Side-chain changes in an antibody Fv against a DUF551 protein

The target is a DUF551 domain-containing protein from Enterobacterales.

Target sequence: MSWISVDDELPKVTRSFELFIINSDKGIGVAYYSPHDGFKNVHINGSVQHSHHDITHWMQLPHPPASK

Starting Fv, with heavy chain (HC) and light chain (LC) each numbered sequentially: VH: EVKLVESGGGLGQPGGSLRLSCATSGFNLESFYMNWARQPPGKALEWLGFIRSESQGSTTEYSASVKGRFTISRDNSQGILYLQMNTLRAEDSATYYCARTNYNASLYWGQGTSVTVSS VL: DVLMTQTPLSLPVSLGDQASISCRFSQSIQDSDGDSLVEWYLQKSGQSPKLLIYKGSNRASGVPDRFSGSGSGTDFTLKISRVEAEDLGVYYCFQRLTLPYTFGGGTKLEIK

Every structure and binding outcome described here is predicted by computation rather than measured.

The first variant, HC Y103→V, is a poorer predicted binder than the starting sequence. In CDR-H3, the tyrosine rests against target V6, F39 and I55, hydrogen-bonds to the I55 backbone and pairs its own backbone with that of F39. The valine variant has no reliable modelled pose, but a short, branched side chain plausibly covers too little of this hydrophobic patch. Tyrosine stays.

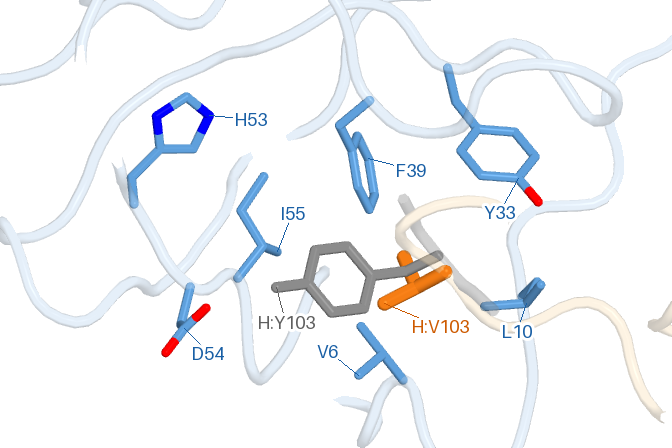
HC Y103→V, with the old side chain in gray, the new one in orange and target residues, including V6, F39 and I55, in blue. In every panel, a dashed line is a polar contact in that particular model; some don't hold up in repeat predictions, and the text doesn't count them.

At the same position, HC Y103→F is predicted to bind much worse. Phenylalanine keeps the ring that meets target V6, F39 and I55, yet the variant cannot be placed with confidence. Losing the hydroxyl, the likely partner of the I55 backbone, may contribute. That cannot be the whole explanation, because valine also lacks it and suffers less.

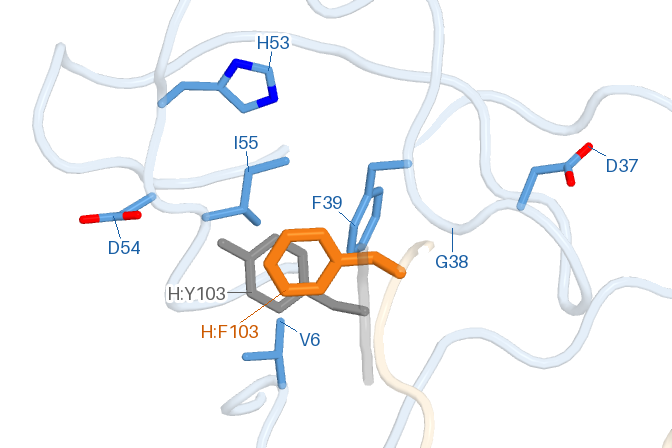
HC Y103→F among target residues V6, F39, D54 and I55.

HC A105→H underperforms in silico. The CDR-H3 alanine sits against target D37, whereas the histidine variant yields no dependable pose. Although histidine can hydrogen-bond to aspartate, its ring may be too bulky for a space occupied by a methyl group.

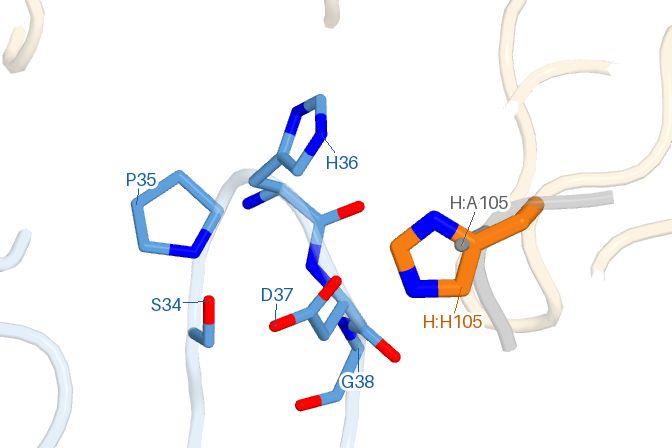
HC A105→H beside the target segment from S34 to G38.

With HC N28→V, predicted affinity increases. This CDR-H1 position keeps its main-chain hydrogen bond to target D8, and valine adds packing against target E9. Elsewhere, LC D31 gains a salt bridge to target K40, while LC K55 loses its bond to the target F39 backbone. A backbone bond leaves the side chain free to vary, and valine probably helps by covering the nonpolar stem of the glutamate. This variant becomes the parent sequence.

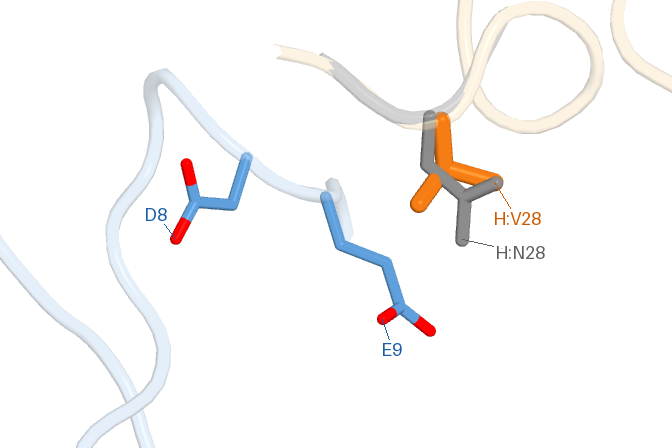
HC N28→V next to target D8 and E9.

HC R100→Q is predicted to be neutral. The CDR-H3 arginine forms a salt bridge with target D7 and a hydrogen bond to its backbone, while glutamine makes no lasting contact. HC V2 also leaves D7, and HC Y103 loses its backbone pairing with target F39. These losses cost surprisingly little, a reminder that a salt bridge in a model need not contribute much. The parent sequence keeps arginine.

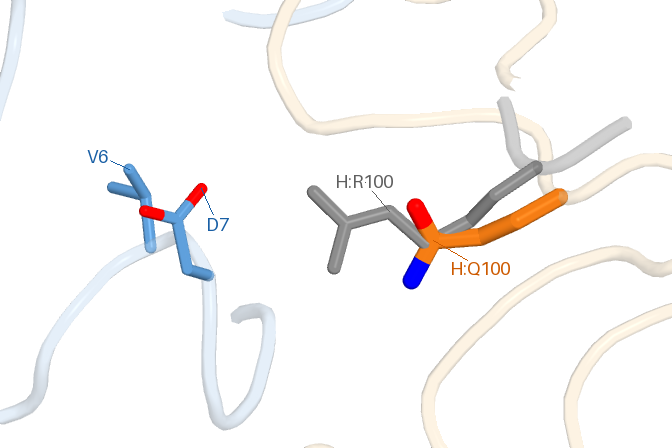
HC R100→Q with target V6 and D7.

Predicted affinity decreases sharply with HC S31→D. The CDR-H1 serine lies against target E9 and hydrogen-bonds to the backbone of target L10. No trustworthy pose emerges for aspartate, but charge repulsion is a reasonable inference, since the change puts a carboxylate beside the target's acidic run of D7, D8 and E9.

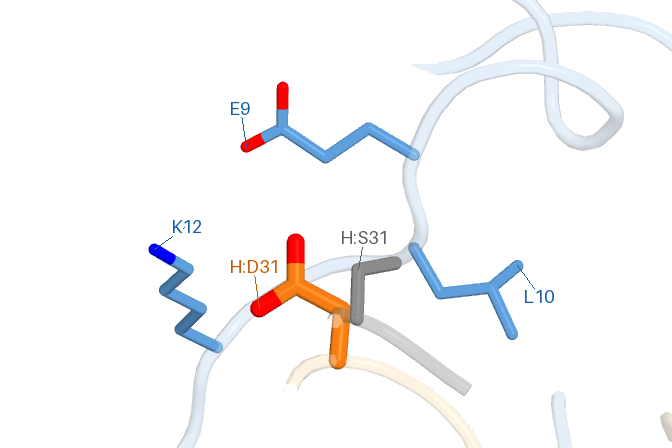
HC S31→D near target E9, L10 and K12.

LC R96→K is predicted to be strongly deleterious. In CDR-L3, the arginine hydrogen-bonds with target H36, including its backbone, and the lysine variant has no convincing placement. Both residues are positive, so charge alone appears insufficient. The reach of arginine and the geometry of its flat guanidinium group may be what matters.

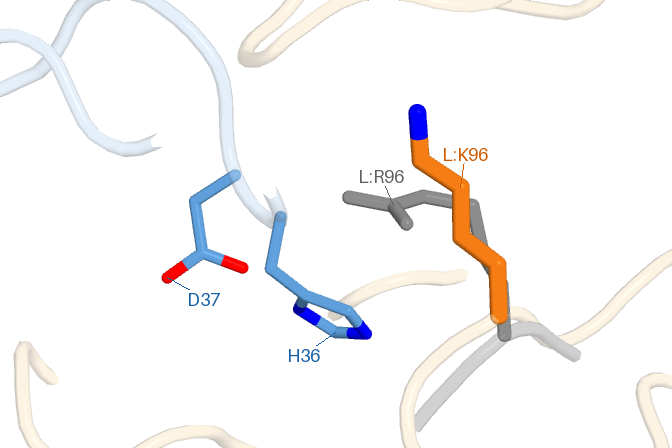
LC R96→K near target H36 and D37, with the variant laid onto the earlier design's pose.

The HC Y33→N variant is a far poorer predicted binder. This CDR-H1 tyrosine lies against target P35, a common pairing because aromatic faces interact well with proline rings. Asparagine offers no comparable surface, which may be why the model no longer settles on a binding pose.

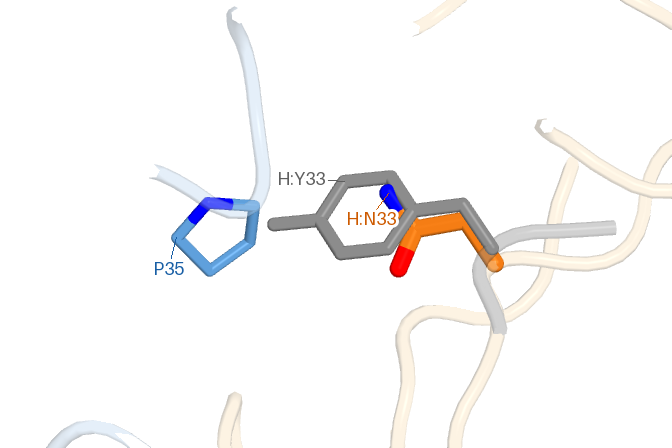
HC Y33→N beside target P35.

HC Y103→W outperforms the parent sequence in silico. Tryptophan preserves the contacts with target V6, F39 and I55 and the backbone pairing with F39, and it also reaches target D54. In the current parent, tyrosine no longer shows its hydrogen bond to I55, so that bond is not there to lose. The broader indole probably covers the patch more fully. Taken with valine and phenylalanine, the result suggests a preference for a large aromatic side chain, perhaps one with a polar group. The change is carried forward alongside HC V28.

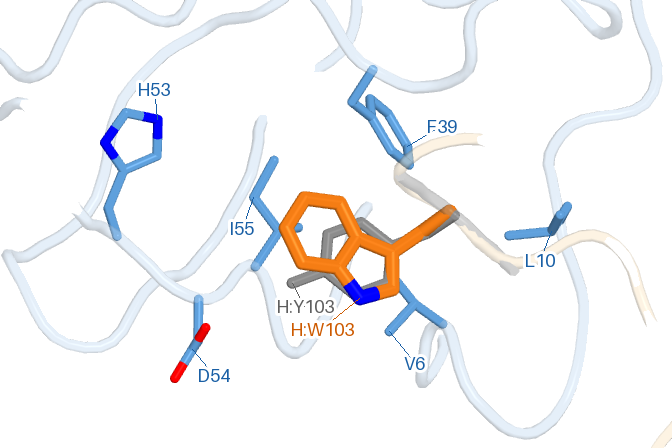
HC Y103→W among target V6, F39, D54 and I55.

HC F27→W is predicted to be beneficial. Both the old and the new CDR-H1 ring lean on target D8, so the contacts do not explain the gain. The larger ring might fit that surface more closely or steady the loop. HC W27 joins the parent sequence.

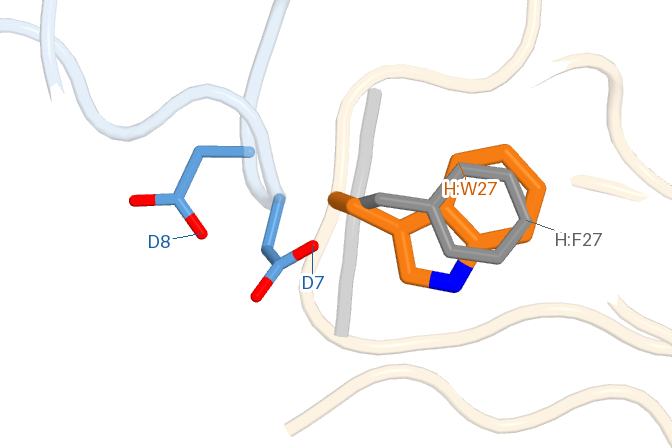
HC F27→W next to target D7 and D8.

Predicted affinity is essentially unchanged by LC R59→Y. The CDR-L2 arginine only grazes target H52, and tyrosine makes fuller contact with it. Meanwhile the bond from LC K55 to the target F39 backbone, present again in the current parent, disappears. The two effects may cancel, or both may be minor. The change is not kept.

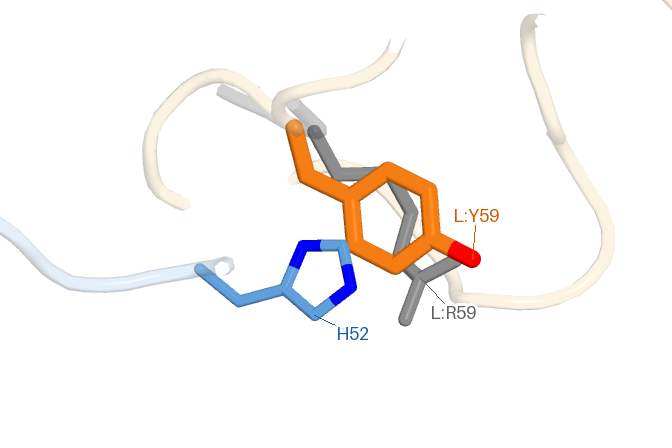
LC R59→Y beside target H52.

LC N58→H performs on a par with the parent sequence in silico. The CDR-L2 asparagine hydrogen-bonds to the backbone of target H52, whereas histidine merely brushes target H50 and H52. LC D35 gains a salt bridge to target K40, and LC K55 loses its bond to target F39. This looks like an even exchange of polar contacts, and asparagine stays.

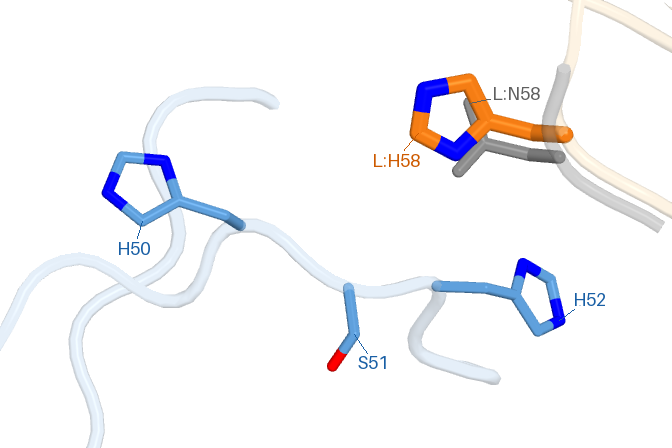
LC N58→H with target H50, S51 and H52.

The LC T98→R variant is predicted to bind about as well as the parent. Neither threonine nor arginine holds a persistent contact with the target from this CDR-L3 position. The added positive charge is presumably too distant to matter, and it is not carried forward.

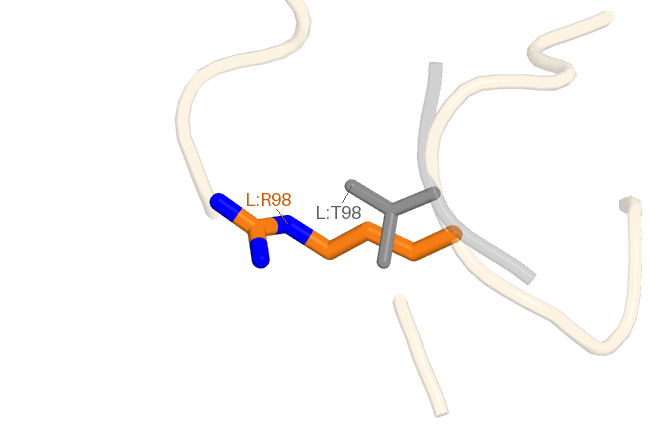
LC T98→R, with no target residue close enough to be drawn.

LC R96→G underperforms by a wide margin in silico. The arginine's hydrogen bond to the backbone of target H36 gives way to a bond from glycine's own backbone to that residue, and LC D31 gains a salt bridge to target K40. Neither appears to compensate. Together with the lysine result, this points to a specific role for the arginine side chain, though glycine may also loosen the loop.

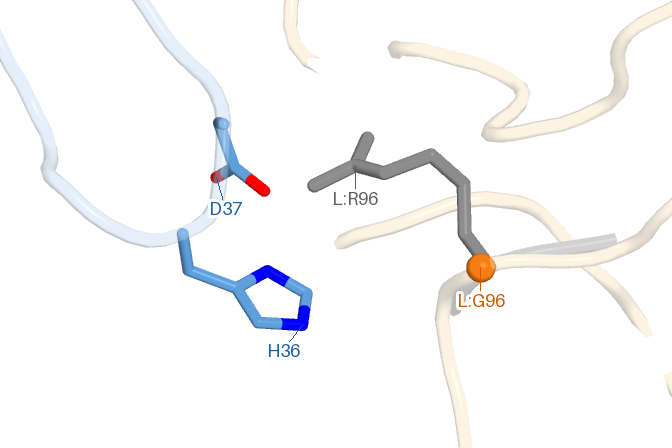
LC R96→G near target H36 and D37.

HC Y33→H is predicted to bind worse. Histidine still meets target P35, as tyrosine does. The bond from LC K55 to target F39 is lost, but neutral variants lose it too, so it is a weak explanation. Ring surface fits the series better: tyrosine is favored, the smaller histidine falls behind, and the ringless asparagine carries a large penalty.

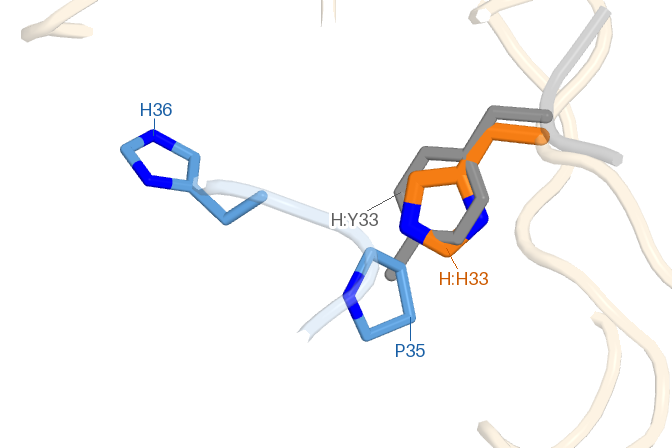
HC Y33→H beside target P35 and H36.

For LC S61→T, the predicted effect is neutral. The CDR-L2 serine makes only glancing contact with target D54 in the parent, while threonine both rests against it and hydrogen-bonds to it. LC K55 again loses its bond to target F39. A closer local fit brings no net gain, and serine is retained.

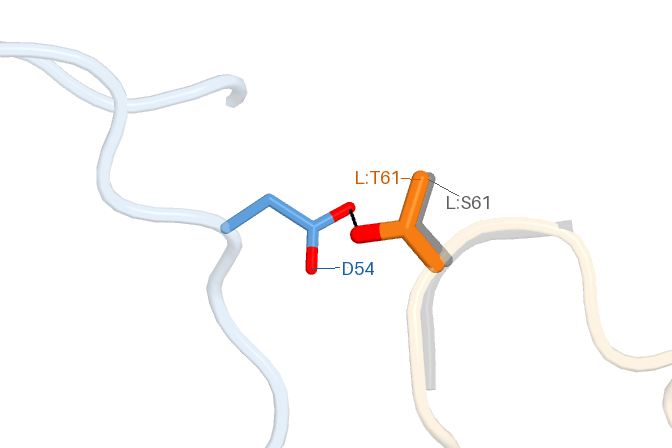
LC S61→T next to target D54.

With HC R52→H, predicted affinity decreases steeply. Neither residue at this CDR-H2 position keeps a stable contact with the target, but other contacts shift. HC Q56 loses its hydrogen bond to the target V13 backbone, LC K55 loses its bond to target F39, and LC D33 moves away from the like charge of target D37. The last of these should help if anything, so the damage may be indirect, with arginine supporting the shape of the binding loops.

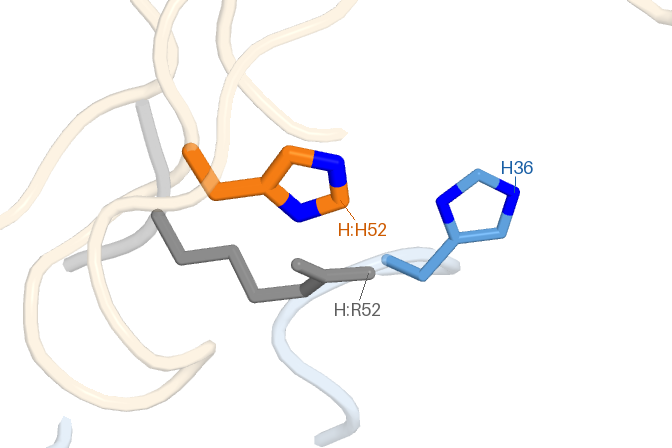
HC R52→H with target H36.

LC N58→K is a much poorer predicted binder. The asparagine's bond to the backbone of target H52 is replaced by a faint contact with that residue, and LC K55 loses its bond to target F39. Histidine gives up the same bonds without penalty, so their loss does not account for the result. Lysine's length or charge may be unsuitable here, and this variant also lacks the extra salt bridge seen with histidine. The parent sequence stands.

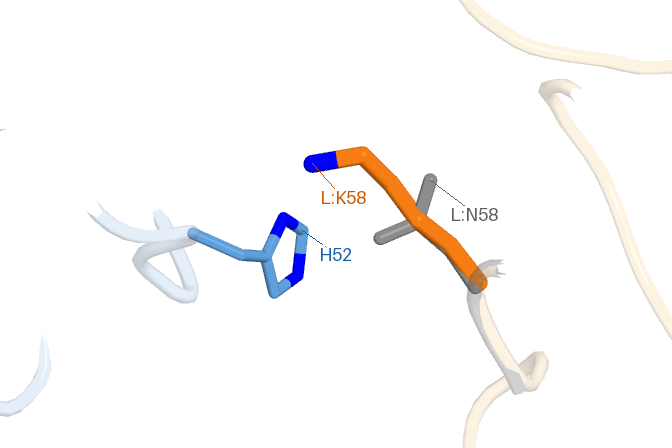
LC N58→K near target H52, with the old binder laid onto the new pose.

The best design overall is HC N28→V + HC Y103→W + HC F27→W. It is predicted to bind far better than the starting Fv, and its interface is modelled with moderate confidence.

Final sequence: VH: EVKLVESGGGLGQPGGSLRLSCATSGWVLESFYMNWARQPPGKALEWLGFIRSESQGSTTEYSASVKGRFTISRDNSQGILYLQMNTLRAEDSATYYCARTNWNASLYWGQGTSVTVSS VL: DVLMTQTPLSLPVSLGDQASISCRFSQSIQDSDGDSLVEWYLQKSGQSPKLLIYKGSNRASGVPDRFSGSGSGTDFTLKISRVEAEDLGVYYCFQRLTLPYTFGGGTKLEIK

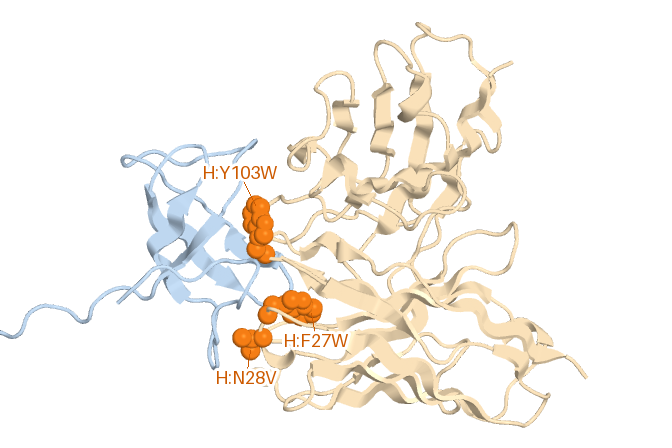
The whole final complex, with the target in pale blue, the binder in pale orange and the side chains that differ from the start as orange spheres.

Against this target, the predictions favor broad aromatic surfaces on the heavy chain. Tryptophan is the best residue tried at HC 103, where it covers target V6, F39, D54 and I55 and pairs with the F39 backbone. Tyrosine is preferred at HC 33, against target P35. Along the target's acidic D7 to E9 stretch, the favored residues are uncharged: tryptophan at HC 27, valine at HC 28 and serine at HC 31. The models also favor keeping a small side chain at HC 105, arginine at LC 96 for the target H36 backbone, and arginine at HC 52 despite its lack of steady contact.

The changes to avoid, by these predictions, are smaller side chains at HC 33 or HC 103, a negative charge at HC 31 and lysine at LC 58, where asparagine or histidine serves. Even conservative swaps, such as phenylalanine at HC 103 or lysine at LC 96, can carry a large predicted cost. HC 100 and LC 59, 61 and 98 tolerate the substitutions tried, but gain no predicted affinity from them.